Scientist: A tyrosine sits next to last in the target's chain, part of a site it shares with helices, short strands and an isoleucine-bearing loop. The target is a putative HNH endonuclease from a Bacillaceae retron system, and the binder is a helical minibinder.

Target: MKKVNRSVIPDSLRINGGKWTADLLAAVQQTGEFSKVSSSLKSNYNQPDVKAALEKMYSGKCCYCERYLGIDSYEHIEHRKPKGLPQFHHLTYEWNNLHWCCQMCNMAKRNQWDDEYPILDPAVEDPKEHVTFNIITGEIAPIQNQKRGETTIKHADLNRDKLVRARERISQKVIKTIVRAKSTPTPEDEAFYKESLLELTHEEADFSSFMEQIVREYL

Starting binder: MTFQERLEALKERAKKFDSVEEAEEIIAEIQQTARDVKAARDPEHKKLYELANDTFKITVPNL

A model of the two together, with the target as the first chain:
Amino acid sequence: MKKVNRSVIPDSLRINGGKWTADLLAAVQQTGEFSKVSSSLKSNYNQPDVKAALEKMYSGKCCYCERYLGIDSYEHIEHRKPKGLPQFHHLTYEWNNLHWCCQMCNMAKRNQWDDEYPILDPAVEDPKEHVTFNIITGEIAPIQNQKRGETTIKHADLNRDKLVRARERISQKVIKTIVRAKSTPTPEDEAFYKESLLELTHEEADFSSFMEQIVREYL
Amino acid sequence: MTFQERLEALKERAKKFDSVEEAEEIIAEIQQTARDVKAARDPEHKKLYELANDTFKITVPNL
């Protein structure tokens, strides 16, 4: 999970968001239940410009787990404040509530929400202040007394087996490179290994926040 | 030998190694122990993972 900068609101949301919100809320009032509202009124945020902006903000990665969402990936527009909760229906088309997410994190989170210790917003907050990785196991844990880190890990299921295994496999390769960087007698070879490690911290790289932590702590 | 005893023994080796090959061996054994803890579904796994990470933190600076 990596801090990003919120881009300018896409034109479709800027132009249409007020009307889409009004029509949605009127339909909720008429039906008495969000679940009975027409799917078209609940999904107008699925515009090409909205998807392109969210994808660019997250460098094509999931906002929570940082898996790259390449060809044949199932991407979701994530509502951090879940649109399915009555107190948040009005935020369905709010640009600052929209994020880019993989299917697994989105399905794990669903409508879960903790009012006291809400899931982190990666476009506002720095996840490094709330969560940390175990470099050996690939697990993620809350920093001591960081309840919002705990909520984020739980709600997005950030320690699911496949995700932990993916981080562990990358960590094994990176650790080998760190040992070589620190044990080479040649300053030029040391510089080469360090540069190779820094490339893994690039914003488009899988799990780059995990790689940043490893590089920061051991280089 | 328990998982904790394995990691404590590796921790003592991590303070004393005198070759890159031994450092690589220690790191590989830390990683293998963490995998064995997971496979065994050991109820103390959180403490054992912390100990594995702490042992690794000793090994790298002594290179």

Colleague: That tyrosine is Y218. Residues numbered up to 63 are the binder's, and higher ones here are the target's. All structures and binding changes are computed, with no measurement to confirm them.

Scientist: The first mutant has V20->H and R35->N, both in helix 2. V20 rests on target S183, and R35 grazes E168 and Q172. What happens?

Colleague: The predicted effect is strongly negative, and no reliable pose emerges. Histidine may fit poorly in the small valine's place, but the two changes cannot be separated.

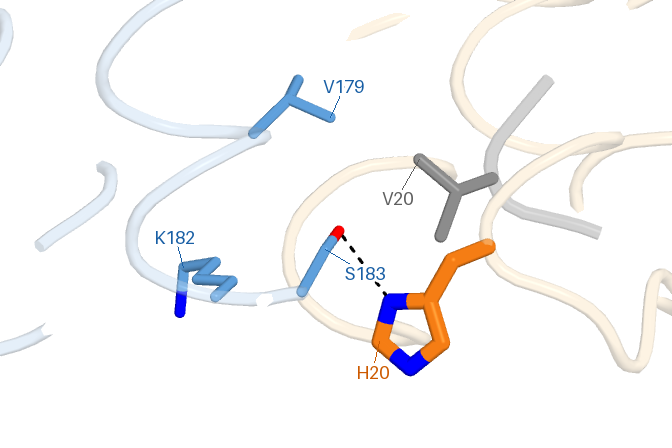
V20->H near target V179, K182 and S183, with the old side chain gray, the new one orange and target residues blue. Here and below, any dashes link polar atoms that lie close in one sampled model; the text counts only contacts that most of the models share.

Scientist: What about E50->N, N53->Y and L63->V? E50 brushes target N134, N53 packs against it, and L63 lies on V179 and K182.

Colleague: It scores below the start. N50 has no steady contact, V63 touches V179 and S183, and Y53 packs on I135 and hydrogen-bonds to E217 and Y218. Despite new contacts elsewhere too, I30 leaves I136 and Y49 loses its backbone hydrogen bond to N134, so a weaker hold on that strand and loop may be the cost.

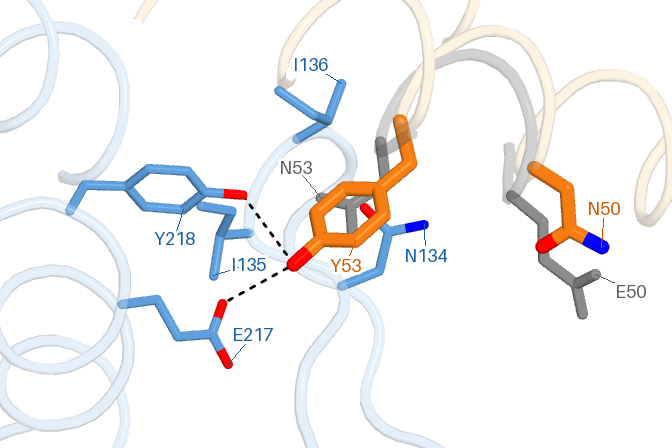
N53->Y and E50->N with target N134, I135, E217 and Y218.

Scientist: And Q31->E with K38->N? Q31 lightly touches target I136, Q172 and I175; K38 skims D161, V164 and R165.

Colleague: Predicted affinity is far lower, with no dependable pose. Adding a negative charge beside isoleucines and removing a positive one near D161 could both be costly.

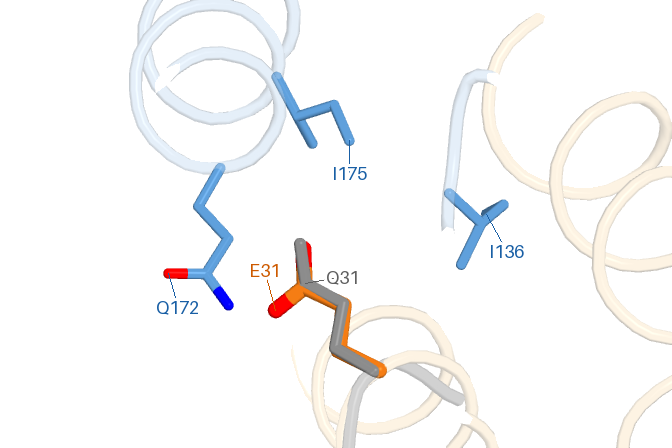
Q31->E beside target I136, Q172 and I175.

Scientist: Take E24->Q, E50->R and A52->L. E24 packs against target V179, while E50 only brushes N134 and A52 brushes I136.

Colleague: A large predicted loss, and the binder's placement is uncertain. Leucine might crowd the loop, though any of the changes could be responsible.

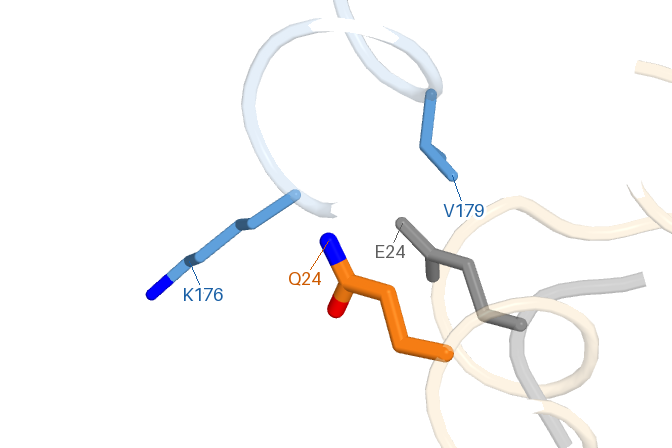
E24->Q near target K176 and V179.

Scientist: How about H45->R, Y49->F and N53->Q in helix 3? H45 has no steady partner. Y49 lies on target T137 and E139 and bonds through the backbone to N134, which N53 also touches.

Colleague: This is predicted to improve binding, and it becomes the current lead. R45 stays free, and F49 keeps the tyrosine's contacts. Q53 still packs on N134 and adds a hydrogen bond to the I135 backbone, while F56 gains I135 and I27 loses its packing on I175. Glutamine's extra reach plausibly helps, but it isn't tested alone.

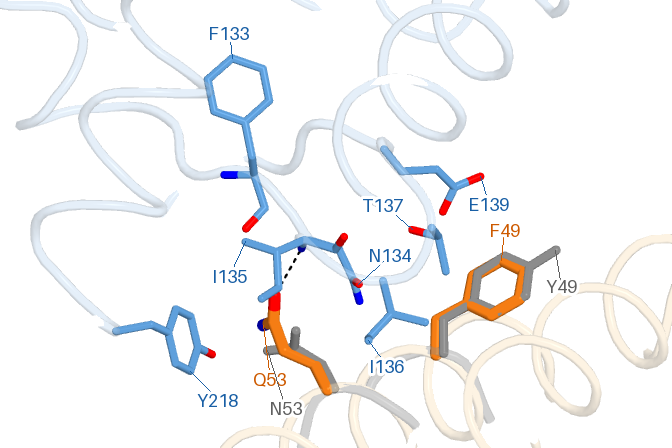
N53->Q and Y49->F along target N134, I135, T137 and E139.

Scientist: From there, E24->R, F56->Y and K57->V? E24 meets target V179, F56 nestles among I135, I136, I175 and Y218, and K57 lies against Y218.

Colleague: It scores far below the current lead and yields no trustworthy pose. One possible reason is that a hydroxyl at 56 would be buried in a greasy patch.

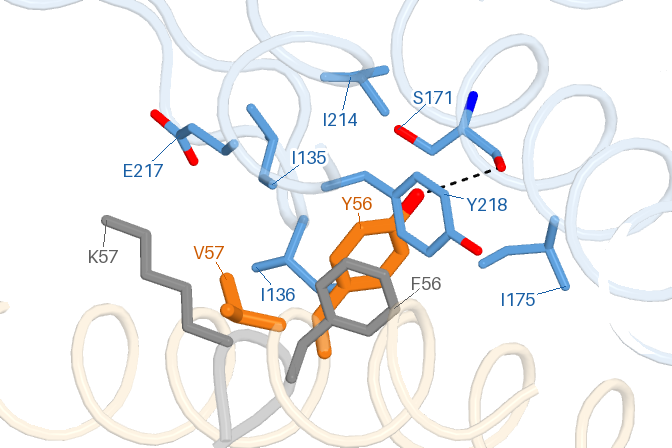
F56->Y and K57->V near target I135, I136, I175 and Y218.

Scientist: What of V20->S, E24->Q and K57->L, where the old residues touch target S183, V179 and Y218, respectively?

Colleague: They are predicted to impair binding severely, again without a settled pose. Serine offers less packing surface than valine, and leucine lacks lysine's reach and charge, so either might matter.

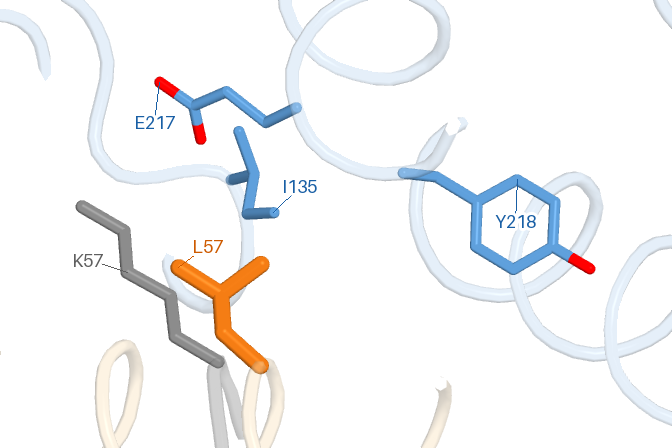
K57->L beside target I135, E217 and Y218.

Scientist: Consider K38->R, E50->Q and V60->I. In the current lead, K38 forms a salt bridge with target D161, close to the like-charged R165. E50 grazes N134, and V60 packs on K182 and Y218.

Colleague: Predicted affinity is lower. Q50 and I60 keep the same partners, but R38 trades the salt bridge for a hydrogen bond to the T137 backbone. E24 also leaves V179 and I30 leaves I136, suggesting that helix 2 sits less snugly.

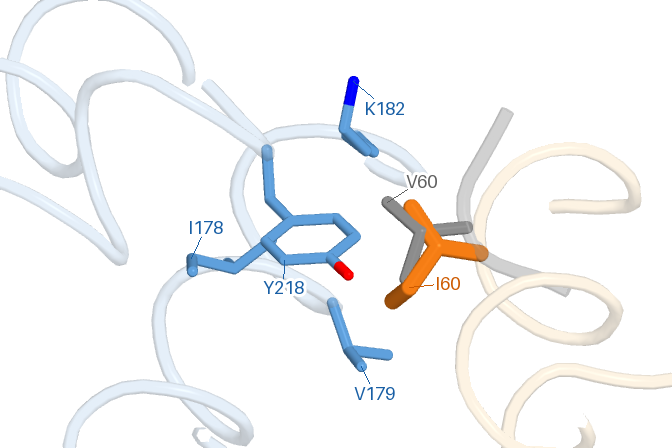
V60->I among target I178, V179, K182 and Y218.

Scientist: And V20->F, Q53->H and V60->A? V20 touches target S183, Q53 holds N134 and the I135 backbone, and V60 meets K182 and Y218.

Colleague: The predicted loss is large, and no pose is convincing. Three contact residues change size or shape at once, so blame can't be assigned.

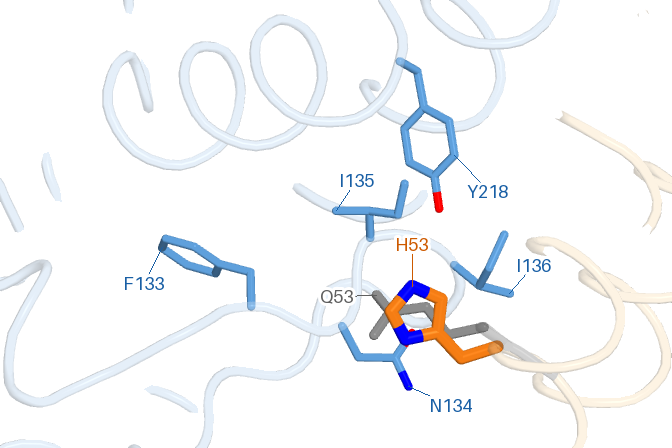
Q53->H near target N134, I135 and Y218.

Scientist: Now E24->Q, E44->N and E50->V. E24 rests on target V179, the binder's loop residue E44 has no lasting contact, and E50 skims N134.

Colleague: A predicted gain, and all three carry into the current lead. Q24 only grazes V179, N44 stays free, and V50 still skims N134. The contacts don't explain it, though shedding negative charge might contribute. Evidently E24->Q is tolerable in this company, despite appearing in earlier losses.

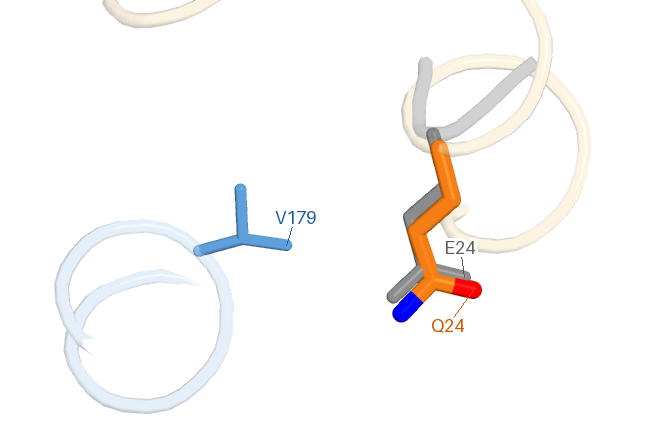
E24->Q beside target V179.

Scientist: What about Q31->N with F49->Y? Q31 lightly meets target I136, Q172 and I175, and F49 lies along N134, T137 and E139.

Colleague: The predicted effect is heavily negative. Y49 keeps the same contacts, but the shorter N31 no longer reaches I175, and Q53 loses the packing on I135 it has in the current lead. These small shifts hardly explain so large a drop.

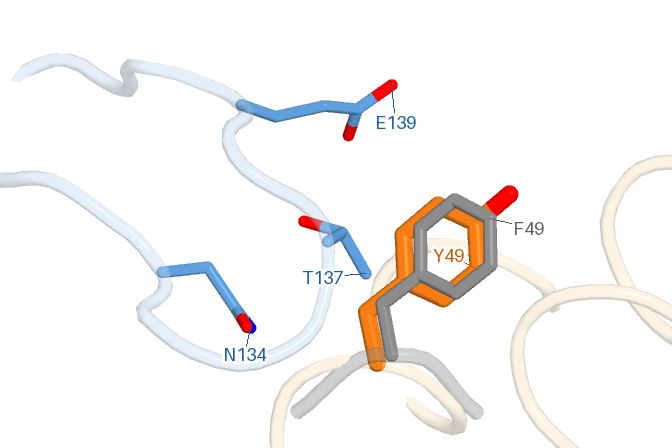
F49->Y with target N134, T137 and E139.

Scientist: Then V20->Q, A52->L and V60->D? V20 sits on target S183, A52 just reaches I136, and V60 packs on K182 and Y218.

Colleague: This mutant scores far below the current lead, with no credible pose. Replacing both valines with polar residues probably weakens the packing, and leucine may again be too bulky.

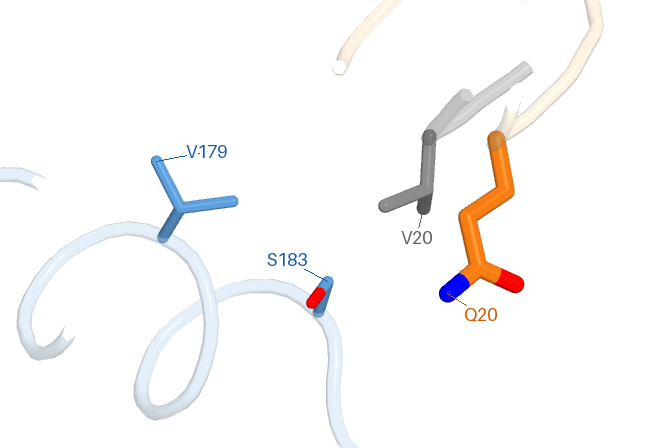
V20->Q near target V179 and S183, with the mutant laid onto the earlier design's pose.

Scientist: How do F49->H and Q53->L fare? F49 covers target T137 and E139 and bonds to N134. Q53 packs on N134 and I135 and bonds to the latter's backbone.

Colleague: Predicted affinity is much lower. H49 keeps N134 and T137 and hydrogen-bonds to E139, while L53 retains only N134. New salt bridges, R35 to E168 and R45 to E139, don't compensate. Leucine's side chain cannot hydrogen-bond to I135, which may be part of the cost.

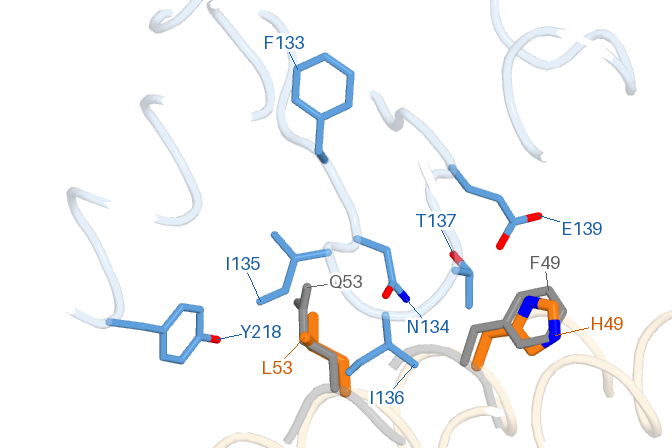
Q53->L and F49->H along target N134, I135, T137 and E139.

Scientist: Suppose K38->I, F49->I and L63->Q. K38 pairs with target D161, F49 spans N134, T137 and E139, and L63 leans on V179 and K182.

Colleague: They are predicted to impair binding. I38 moves onto T137 and E139, I49 keeps only T137, and Q63 makes a backbone hydrogen bond with E217. E21 and Q24 pick up R180 and K176, but I30 leaves I136, and Q53 loses N134 and its bond to I135. The binder seems to slip from the strand and loop.

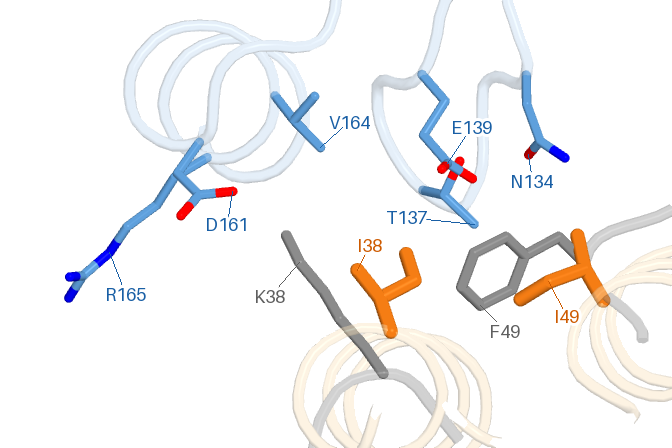
F49->I and K38->I near target N134, T137, E139 and D161.

Scientist: And E21->A in helix 2 with P61->K in helix 3? Neither old residue has a steady target contact.

Colleague: The mutant scores above the current lead and replaces it. Neither new residue makes steady contact either, but V60 now also packs on target I178. Removing a proline may let the end of helix 3 settle, or the less negative charge may help.

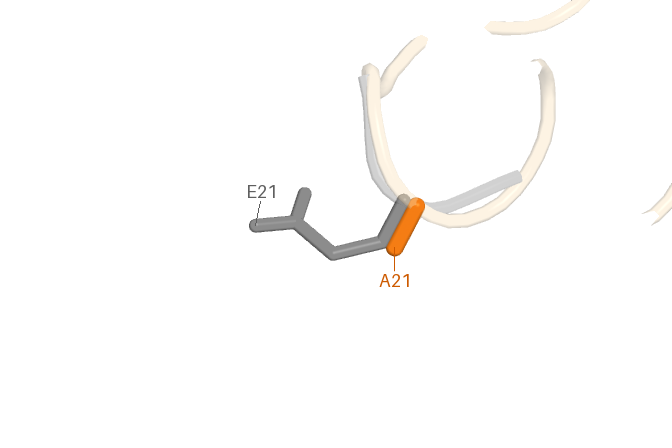
E21->A, with no target residue close enough to be drawn.

Scientist: What about Q53->Y and V60->D? Q53 grips target N134 and I135, and V60 sits among I178, K182 and Y218.

Colleague: The result is a large predicted loss. Y53 packs on I135 and bonds to E217, giving up N134 and the backbone bond. D60 keeps Y218 and forms a salt bridge with K182, but leaves I178. Helix 2 gains some contacts, yet I30 loses I136, F56 loses I135 and K57 loses Y218. The new polar bonds apparently cannot repay the lost packing.

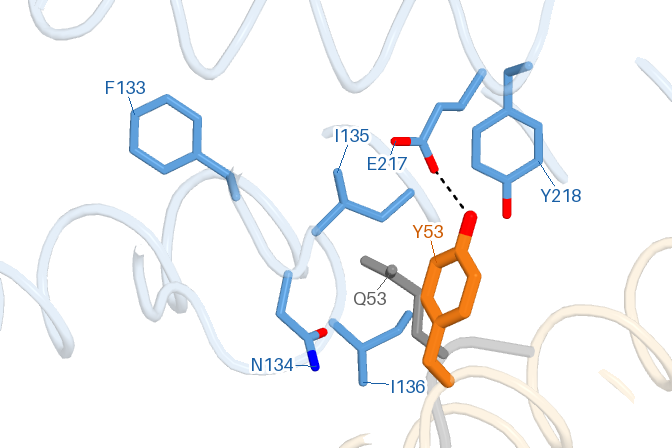
Q53->Y near target N134, I135, E217 and Y218.

Scientist: Take I27->Y, Q53->T and F56->V. I27 grazes target I175 and V179, Q53 holds N134 and I135, and F56 contacts I135, I136, I175 and Y218.

Colleague: Predicted affinity falls sharply, and the pose is unresolved. Threonine may be too short to reach the I135 backbone, and valine would probably leave a gap where the ring sits.

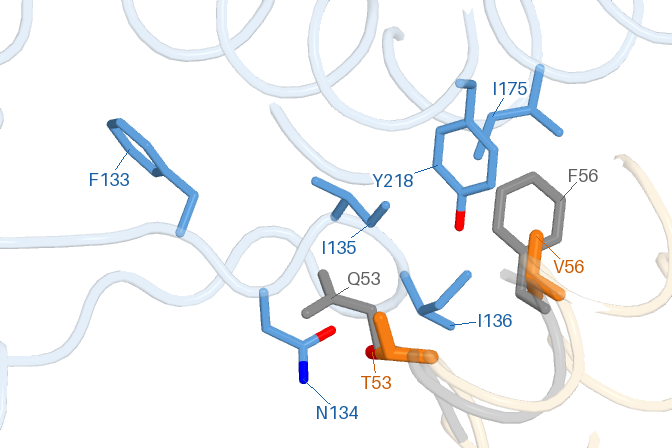
Q53->T and F56->V among target N134, I135, I136, I175 and Y218.

Scientist: And R35->Q, K57->L and V60->A? R35 brushes target E168 and Q172, K57 lies on Y218, and V60 meets I178, K182 and Y218.

Colleague: The predicted effect is strongly negative. Q35 and L57 keep their predecessors' partners, but A60 loses I178 and Y218 and scarcely reaches K182. That missing bulk is the likeliest cause, though it isn't isolated.

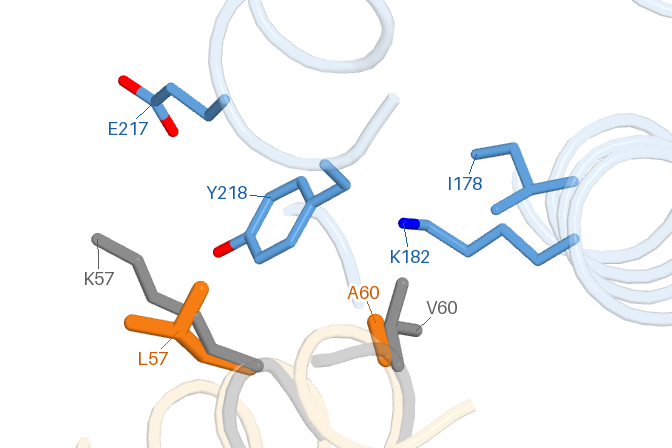
V60->A and K57->L near target I178, K182 and Y218.

Scientist: Which design comes out best overall?

Colleague: The one carrying E21->A, E24->Q, E44->N, H45->R, Y49->F, E50->V, N53->Q and P61->K. It scores far above the start, with a confidently modelled interface.

Its sequence: MTFQERLEALKERAKKFDSVAEAQEIIAEIQQTARDVKAARDPNRKKLFVLAQDTFKITVKNL

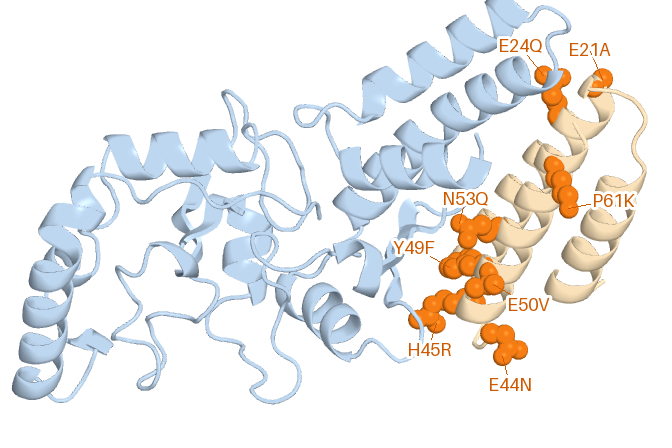
The whole final complex, with the target pale blue, the binder pale orange and side chains that differ from the start as orange spheres.

Scientist: So what does this target want from a binder?

Colleague: The predictions favor a mostly nonpolar helix face with well-placed hydrogen bonds. On helix 3, that means phenylalanine at 56 against target I135, I136, I175 and Y218, and valine at 60 against I178, K182 and Y218. Glutamine at 53 reaches the I135 backbone, and an aromatic ring at 49, phenylalanine in the best design, covers T137 and E139 while the backbone bonds to N134. K57 on Y218, L63 on V179 and K182, I30 on I136 and V20 on S183 complete the interface. Around it, fewer glutamates and no proline at 61 accompany predicted gains.

Since changes come in groups, the cautions are inferences: avoid shrinking or charging 60, replacing F56 or V20, altering Q31, enlarging A52, or trading the hold on target N134, I135 and I136 for polar contacts elsewhere.